# Nanobody substitutions against an eL8/eL30/eS12/Gadd45 domain protein

The target is a ribosomal protein eL8/eL30/eS12/Gadd45 domain-containing protein from Bacillota.

Target sequence: MNAMLNFLGLANRARKVISGEETVIKRIQRNGVELLIIAEDTSEQTKKMFIDKCSYYNVKYKVLFSKACLGNAIGKSPRSACAITDKGFAKKLLSMIEENYGGGAHE

Starting nanobody, numbered sequentially along the chain: QVQLVESGGGLVQPGGSLRLSCAASGFTFSSSIMNWYRQVPGQGLEWVTSIFDDGNIVYADSVKGRFTVSRDNPKSTVSLQMNSLKPEDTGVYYCMALGLDPDGTEHWGQGTQVTVSS

The two are predicted to dock like this:
Amino acid sequence: MNAMLNFLGLANRARKVISGEETVIKRIQRNGVELLIIAEDTSEQTKKMFIDKCSYYNVKYKVLFSKACLGNAIGKSPRSACAITDKGFAKKLLSMIEENYGGGAHE
Amino acid sequence: QVQLVESGGGLVQPGGSLRLSCAASGFTFSSSIMNWYRQVPGQGLEWVTSIFDDGNIVYADSVKGRFTVSRDNPKSTVSLQMNSLKPEDTGVYYCMALGLDPDGTEHWGQGTQVTVSS
Repeated sequence: MNAMLNFLGLANRARKVISGEETVIKRIQRNGVELLIIAEDTSEQTKKMFIDKCSYYNVKYKVLFSKACLGNAIGKSPRSACAITDKGFAKKLLSMIEENYGGGAHE
Repeated sequence: QVQLVESGGGLVQPGGSLRLSCAASGFTFSSSIMNWYRQVPGQGLEWVTSIFDDGNIVYADSVKGRFTVSRDNPKSTVSLQMNSLKPEDTGVYYCMALGLDPDGTEHWGQGTQVTVSS
């Protein structure tokens, strides 16, 4: 399993990850999301909705992994997005992403 | 071979203190995330704390302010200082290393028993 997905699983067991479209959007709106991971195979309409919300509320996001990978990392069915709610876990995951993919995914 | 060995568990009265230690070998300790979990009787494994390779620390709400994790990279050890212990802290405490390589796997120790009882 990918080291970044393993780390996401760790954050989830620490209760610092939420998922589910409505839950994530509500949490973004109250400034409770530190980093949003949007699955690559999420529909273009849903991706746009998440990206627009993140941009409006100044939430960092990355488009990475499949819905299946995100779901599996947190012990759930496929997920269109996972939101990290803790600054420490978010900072570390973001740095891992930057090291592996470079820093341009959400310019 | 990867090895994680916990020590320092025991019987302590409520309000007391214990210091757990985890000695690691067989992997690059300084580039791993070290974690403490506990198995509480009648419940599943519960995450307690993580200390990242960069020194950042996150605690479970139930232990914040009472427990302090630290790591000593030259000695390949992670420690958990547990103060103000409560009966609900009773359980088997496990050290877990999360490797940050692409094949990143979890390595678990055998656990050390902590019993908080009068």

All structures and binding effects described here are computed, and none is measured.

## Phenylalanine in place of Leu98

The first mutant puts phenylalanine in place of Leu98, a binder CDR3 residue that rests against Asn6, Phe7 and Leu10 on a target helix. The substitution is predicted to be beneficial, and this mutant becomes the baseline.

Phe98 keeps the same partners, and its larger, flat ring probably covers this mostly nonpolar patch more fully. Elsewhere, binder Trp47 and Val58 gain contacts with target Lys16 and Asp86, respectively, while binder Asn35 leaves target Leu10 and binder Leu100 leaves target Met96.

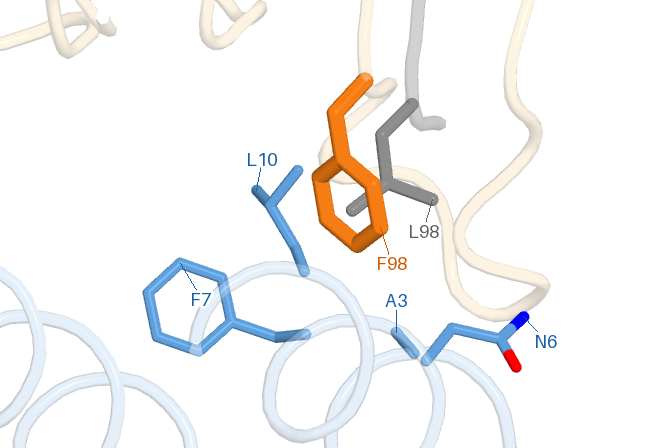
Phenylalanine (orange) in place of Leu98 (gray), with target Ala3, Asn6, Phe7 and Leu10 in blue. Here and below, any dashes link polar atoms that lie close in one sampled model; the text goes by what most predictions agree on, which may be fewer bonds.

## Arginine in place of Ser50, tyrosine in place of Phe98

Binder Ser50, in CDR2, only grazes target Phe89, while Phe98 lies on target Asn6, Phe7 and Leu10. With arginine at 50 and tyrosine at 98, computed binding goes down sharply, and the baseline stays.

The mutant cannot be placed reliably on the target. A bulky cation or an added hydroxyl could each be costly against nonpolar surface, but their effects are not separated.

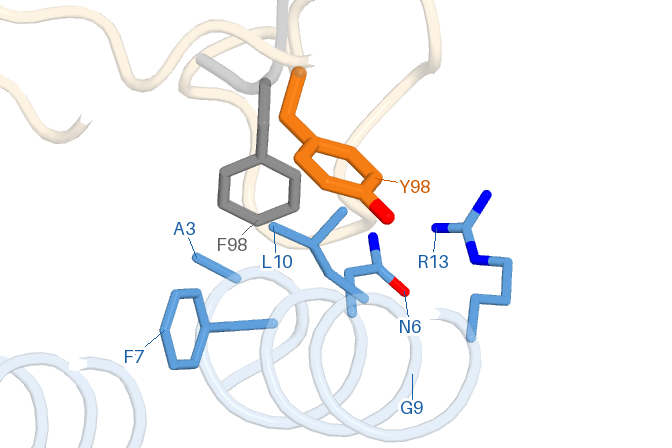
Tyrosine in place of Phe98, laid onto the baseline pose near target Asn6, Phe7, Leu10 and Arg13.

## Threonine in place of Ile57, leucine in place of Asp103

Ile57 in the binder's CDR2 has no lasting target contact, and Asp103 in CDR3 hydrogen-bonds to target Asn6 through its backbone. Substituting threonine and leucine, respectively, is predicted to be neutral, so neither is kept.

Thr57 remains uninvolved and Leu103 retains the bond, as is reasonable for an interaction made by the main chain.

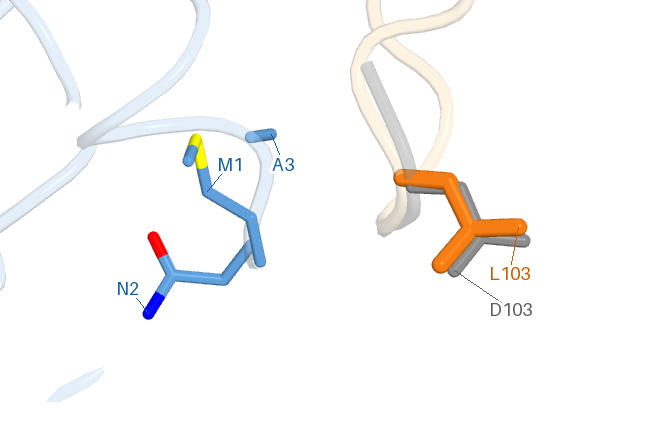
Leucine in place of Asp103, beside target Met1, Asn2 and Ala3.

## Arginine in place of Asp54, tyrosine in place of Phe98

Arginine replaces CDR2 Asp54, which brushes target Lys91, and tyrosine replaces binder Phe98 over target Asn6, Phe7 and Leu10. The pair is expected to hurt binding greatly and is dropped.

The binder shifts. Tyr98 now lies against target Ala14, hydrogen-bonding to its backbone and to target Lys16. Arg54 finds no steady partner, and binder Phe52 loses target Gly88. The hydroxyl may favor polar partners outside the original patch, although tyrosine is not tested alone.

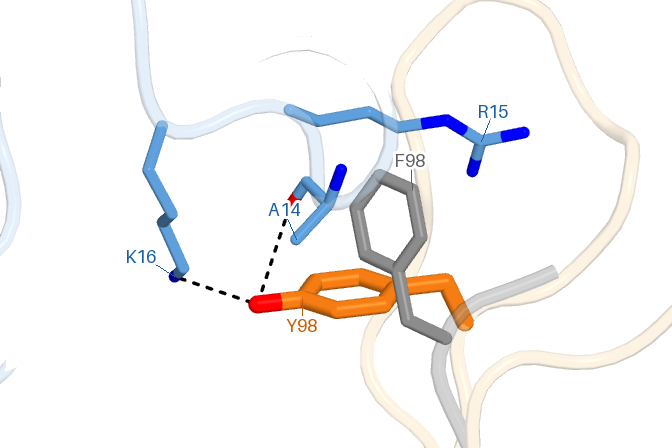
Tyrosine in place of Phe98 near target Ala14, Arg15 and Lys16, with the old binder laid onto the new pose.

## Tryptophan in place of Glu106

Glu106 in the binder's CDR3 forms a salt bridge with target Arg13. With tryptophan there, computed binding goes down, so glutamate stays.

Trp106 lies across target Gly9, Leu10 and Arg13. Binder Ile33 reaches target Lys92, binder Tyr37 meets Arg13, and binder Asp54 pairs with target Lys91, but the backbone hydrogen bond between binder Pro102 and target Ala3 disappears. The added contacts apparently do not repay the loss of that bond and the Arg13 salt bridge.

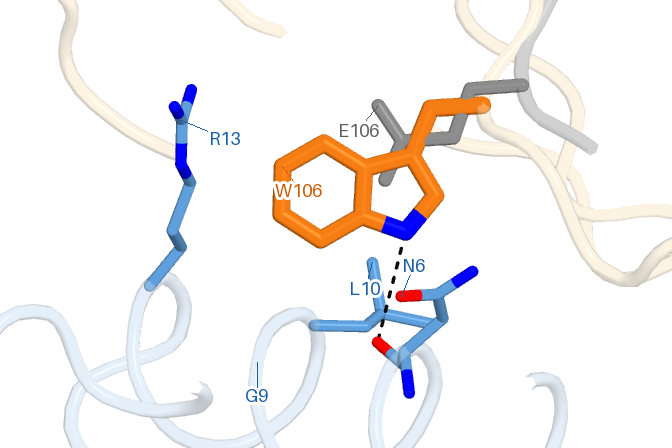
Tryptophan in place of Glu106, with target Asn6, Gly9, Leu10 and Arg13.

## Proline in place of Asp53

This mutant has proline in place of Asp53, the CDR2 residue that forms a salt bridge with target Lys92. It is predicted to be deleterious and is set aside.

Pro53 makes no lasting contact, and a new bridge from binder Asp54 to target Lys91 does not appear to compensate. Losing the charge is a likely cause, and proline may also constrain the loop.

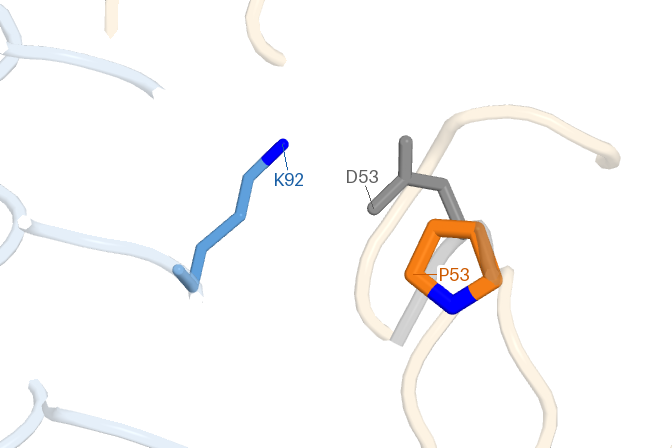
Proline in place of Asp53, with target Lys92.

## Isoleucine in place of Asp53, glutamine in place of Glu106

Binder Asp53 and Glu106 pair with target Lys92 and Arg13, respectively. When they become isoleucine and glutamine, computed binding falls steeply, and the baseline is unchanged.

No dependable bound arrangement emerges. Neither replacement is charged, so the loss of both salt bridges is a plausible explanation, though the share of each is unknown.

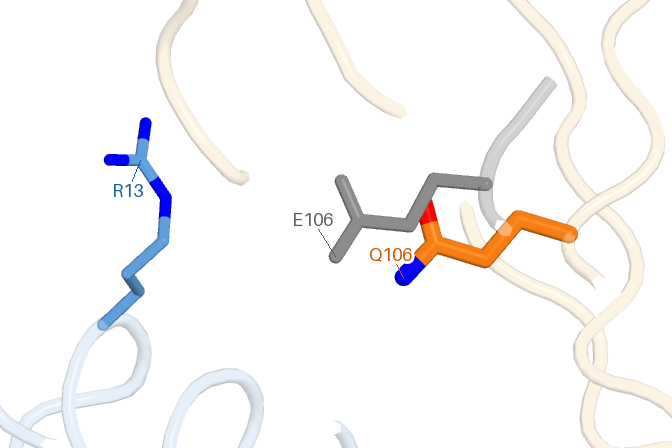
Glutamine in place of Glu106, with target Arg13.

## Isoleucine in place of Phe98

Isoleucine replaces the binder's Phe98 ring, which spans target Asn6, Phe7 and Leu10. The substitution is predicted to be strongly deleterious, and Phe98 is retained.

Ile98 reaches only Leu10. Binder Asn35 regains that same target residue, while binder Leu100 loses its contact with target Lys92. Hydrophobicity alone seems insufficient here: isoleucine branches close to the backbone and covers less of the patch than either leucine or phenylalanine.

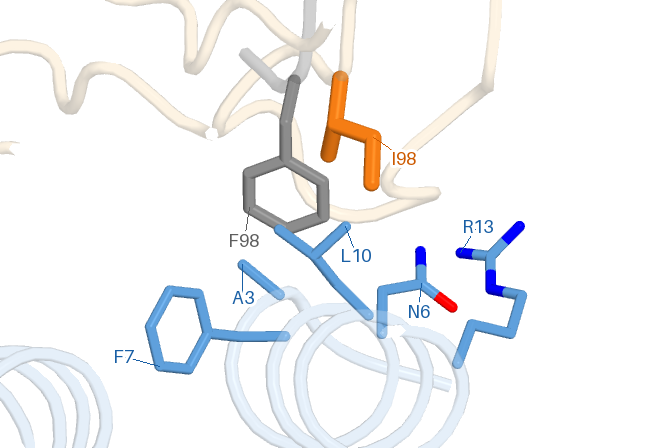
Isoleucine in place of Phe98, among target Ala3, Asn6, Phe7, Leu10 and Arg13.

## Glutamine in place of Ile33

Ile33, in the binder's CDR1, sits against target Phe7. Glutamine at this position is expected to hurt binding severely and is not carried forward.

The modelled complex is too uncertain to give contacts. Covering a polar amide with an aromatic ring probably costs hydrogen bonds to water without supplying replacements, a penalty isoleucine avoids.

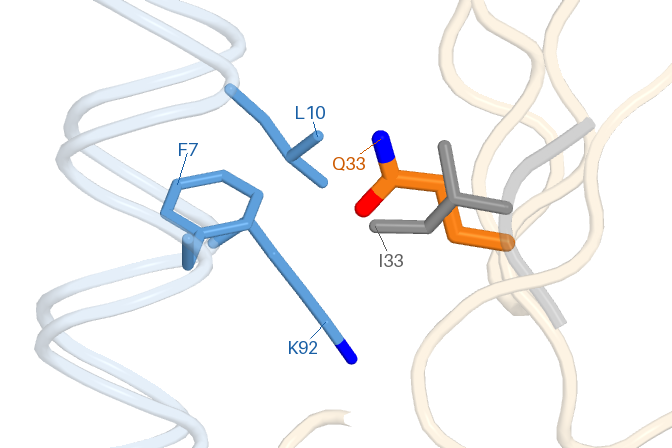
Glutamine in place of Ile33, with target Phe7, Leu10 and Lys92.

## Asparagine in place of Asp103

Asparagine removes the charge of binder Asp103, whose backbone bonds to target Asn6. Computed binding is essentially unchanged, and so the baseline stands.

Asn103 makes the same hydrogen bond, suggesting that this acid, unlike the one at 53, contributes little through its charge.

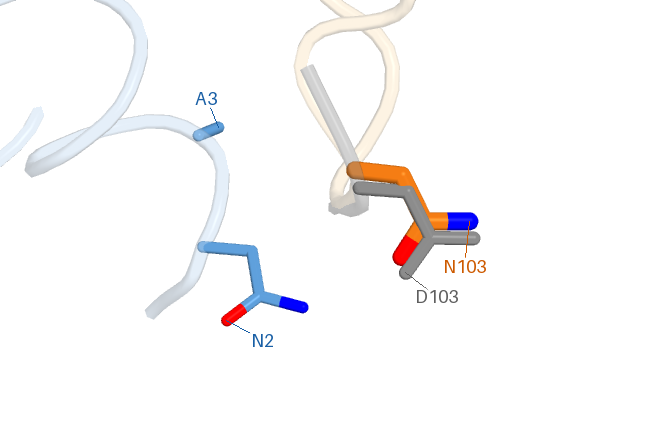
Asparagine in place of Asp103, beside target Asn2 and Ala3.

## Arginine in place of Phe98, glycine in place of Leu100

In the binder's CDR3, Phe98 covers target Asn6, Phe7 and Leu10, and Leu100 leans on target Lys92. Arginine at 98 together with glycine at 100 is predicted to be highly deleterious, and both are discarded.

There is no trustworthy pose to inspect. Arginine brings charge to a largely nonpolar patch near target Arg13, while glycine removes a side chain and may loosen the loop. Either could be responsible.

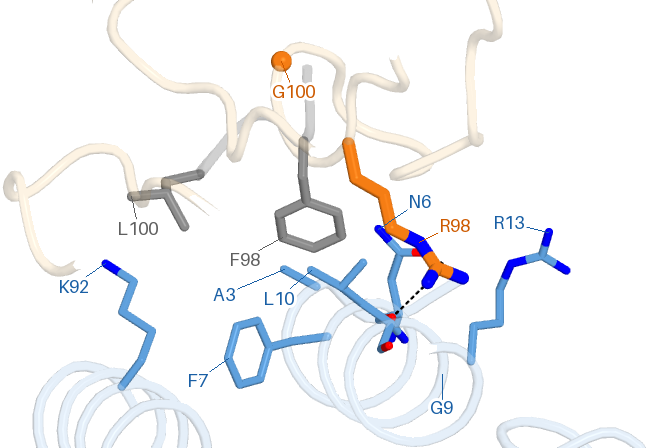
Arginine in place of Phe98 and glycine in place of Leu100, with target Asn6, Phe7, Leu10, Arg13 and Lys92.

## Leucine in place of Met96, glutamate in place of Leu100

Binder Met96, at the base of CDR3, lightly touches target Leu10 and Arg13, while Leu100 contacts target Lys92. With leucine at 96 and glutamate at 100, computed binding goes down, and the mutant is not kept.

Leu96 just reaches target Lys16. Glu100 has no steady contact, so placing an acid near Lys92 does not produce a salt bridge here. Lost packing at 100 may contribute, but Leu96 cannot be excluded.

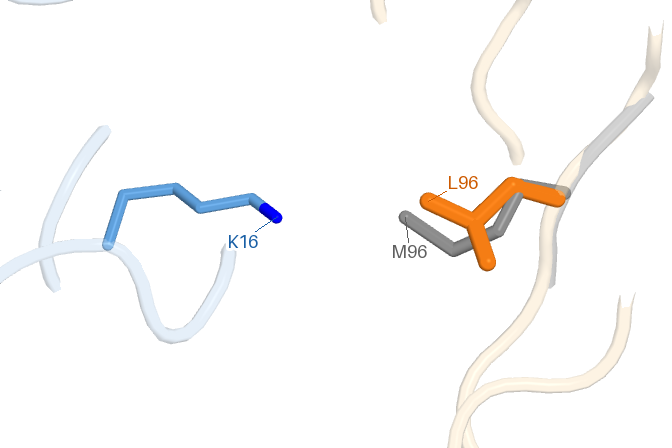
Leucine in place of Met96 near target Lys16, with the old binder laid onto the new pose.

## Tyrosine in place of Phe52, phenylalanine in place of Val58

In the binder's CDR2, Phe52 nestles among target Phe7, Gly88, Phe89 and Lys92, and Val58 meets target Asp86 and Phe89. Enlarging them to tyrosine and phenylalanine is expected to hurt binding badly, so the baseline holds.

The mutant's placement is unresolved. The site around 52 may lack room or a partner for a hydroxyl, or a ring at 58 may crowd target Phe89.

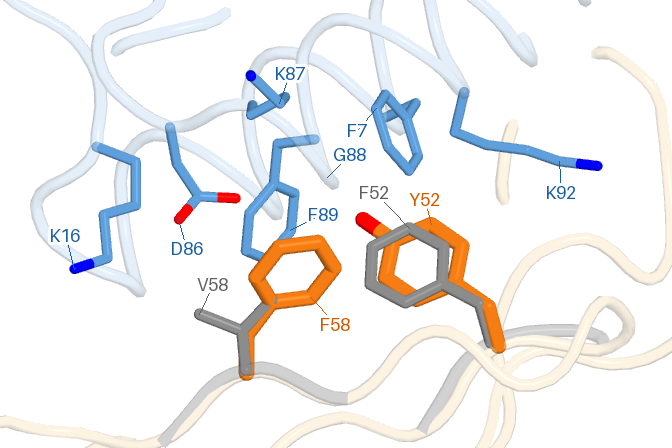
Tyrosine in place of Phe52 and phenylalanine in place of Val58, laid onto the baseline pose near target Phe7, Asp86, Gly88, Phe89 and Lys92.

## Glutamate in place of Asp53

Glutamate lengthens binder Asp53, the salt-bridge partner of target Lys92, by one methylene group. The substitution is predicted to be neutral, and aspartate remains.

Glu53 preserves the bridge, and binder Ile33 also touches Lys92. The flexible lysine can probably accommodate an acid of either length.

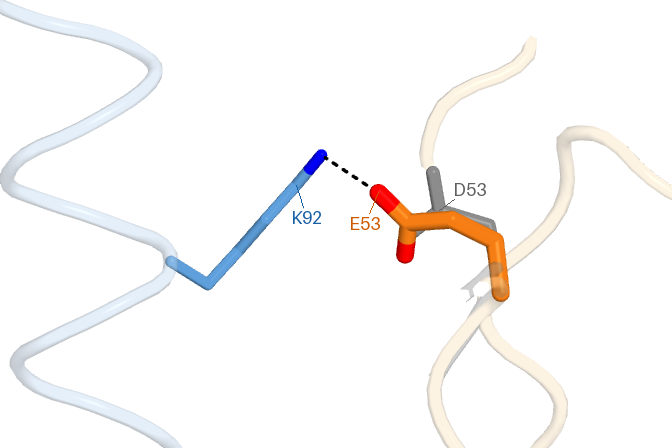
Glutamate in place of Asp53, with target Lys92.

## Glutamine in place of Asp53

Here an uncharged glutamine replaces binder Asp53 opposite target Lys92. Computed binding drops, and the baseline is retained.

Gln53 only skims the lysine. Binder Ile33 gains Lys92 and binder Met96 gains target Leu10, while binder Phe52 and Leu100 lose target Gly88 and Lys92, respectively. Since similarly sized glutamate is tolerated and uncharged proline is not, negative charge seems to be what matters at 53.

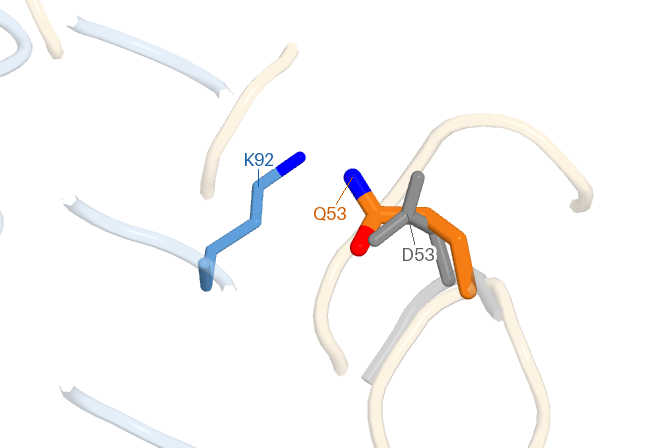
Glutamine in place of Asp53, with target Lys92.

## Glutamine in place of Val58, isoleucine in place of Leu100

Binder Val58 rests on target Asp86 and Phe89, and binder Leu100 on target Lys92. Changing them to glutamine and isoleucine is predicted to be strongly deleterious, and neither is adopted.

Gln58 keeps both partners and adds a hydrogen bond to Asp86, but Ile100 loses steady contact. Binder Ile33 gains Lys92 and binder Asp54 bridges to target Lys91, while binder Pro102 loses its backbone bond to target Ala3. A disturbed CDR3 or a partly buried amide may outweigh the gains.

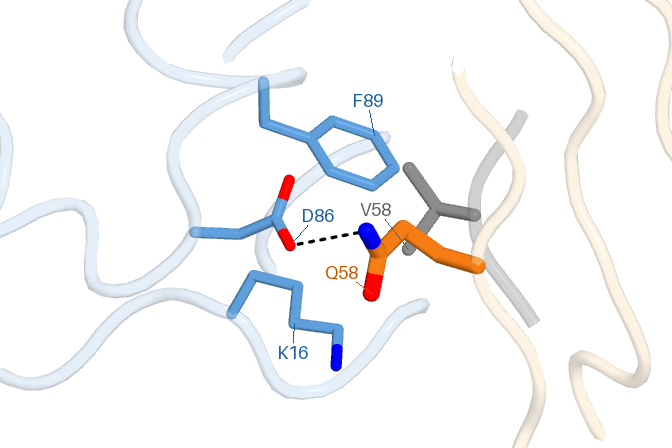
Glutamine in place of Val58, with target Lys16, Asp86 and Phe89.

## Serine in place of Asp103

Small, polar serine replaces binder Asp103, which holds target Asn6 through its main chain. The substitution is expected neither to help nor to hurt, and is not kept.

The hydrogen bond persists with Ser103, again suggesting that it does not depend on the side chain.

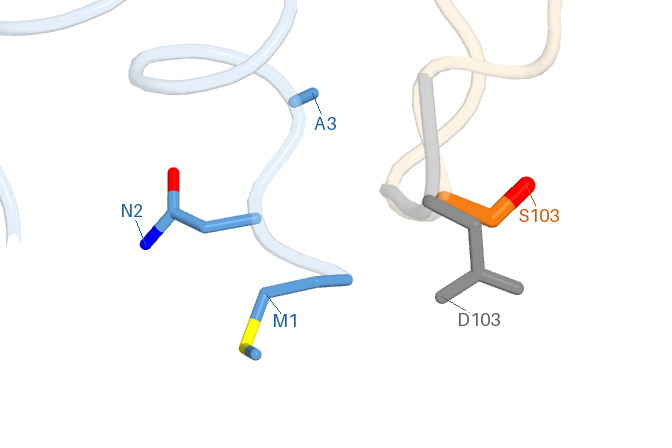
Serine in place of Asp103, beside target Met1, Asn2 and Ala3.

## Leucine in place of Gly99, tyrosine in place of Asp103

In the binder's CDR3, Gly99 has no consistent target contact and Asp103 makes the backbone bond to target Asn6. With leucine at 99 and tyrosine at 103, computed binding goes up, and this mutant becomes the baseline.

The contacts do not explain the gain: Leu99 has no steady partner, and Tyr103 keeps the same bond. Replacing glycine might stiffen the loop, but neither substitution can be credited alone.

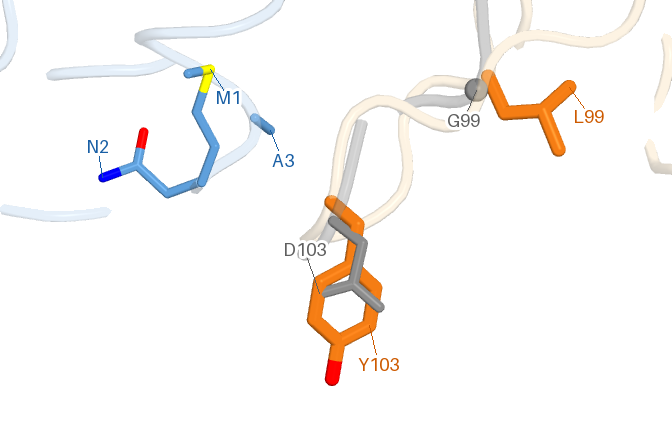
Tyrosine in place of Asp103 and leucine in place of Gly99, with target Met1, Asn2 and Ala3.

## Leucine in place of Asn56, isoleucine in place of Val58

Binder Asn56, in CDR2, has a glancing contact with target Gly88, and Val58 touches target Asp86 and Phe89. Leucine at 56 with isoleucine at 58 is predicted to be neutral against the new baseline, which stays.

Both new side chains settle against Gly88, and Ile58 retains valine's partners. This region seems to accept modest aliphatic growth without rewarding it.

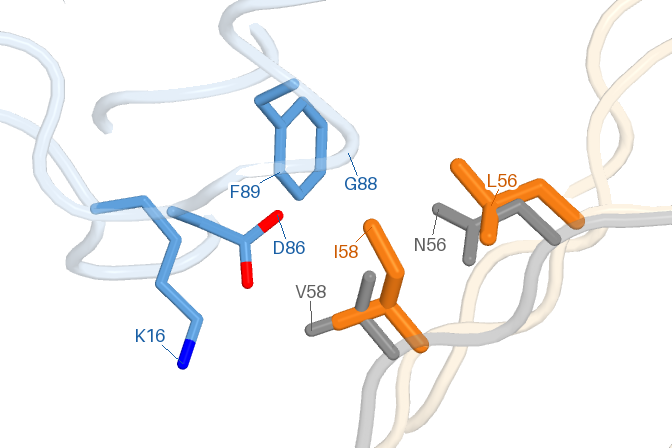
Isoleucine in place of Val58 and leucine in place of Asn56, with target Lys16, Asp86, Gly88 and Phe89.

## The design with Phe98, Leu99 and Tyr103

The best design overall carries phenylalanine in place of Leu98, leucine in place of Gly99 and tyrosine in place of Asp103. Its predicted binding is far better than that of the starting nanobody, and its interface is modelled with confidence.

Final sequence: QVQLVESGGGLVQPGGSLRLSCAASGFTFSSSIMNWYRQVPGQGLEWVTSIFDDGNIVYADSVKGRFTVSRDNPKSTVSLQMNSLKPEDTGVYYCMAFLLDPYGTEHWGQGTQVTVSS

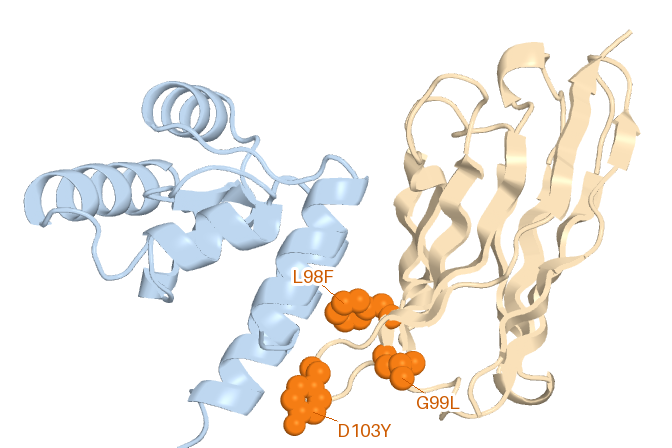
The whole final complex, with the target pale blue, the binder pale orange and side chains that differ from the start as orange spheres.

The predictions favor a binder with a closely fitted nonpolar center flanked by acids. Phenylalanine is the best residue tried at binder 98 for covering target Asn6, Phe7 and Leu10. Nonpolar Ile33 and Phe52 of the binder also meet Phe7, with Phe52 extending to target Gly88, Phe89 and Lys92. Binder 58 suits a modest aliphatic side chain against target Asp86 and Phe89, and binder Leu100 lies along Lys92. Framework Trp47, never varied, contacts target Ala14 and Lys16.

Around that center, computed binding favors aspartate or glutamate at binder 53 for target Lys92, and glutamate at 106 for target Arg13. The CDR3 backbone at 102 and 103 bonds to target Ala3 and Asn6. The side chain at 103 is permissive, with a predicted gain only when tyrosine there accompanies Leu99.

The predictions argue against removing either salt bridge, placing a polar amide at 33 or using isoleucine at 98. Less certainly, because they appear only in pairs, they also disfavor tyrosine or arginine at 98, the replacements tried for Leu100, and enlarging 52 and 58 together. Additional contacts alone do not reliably raise computed binding.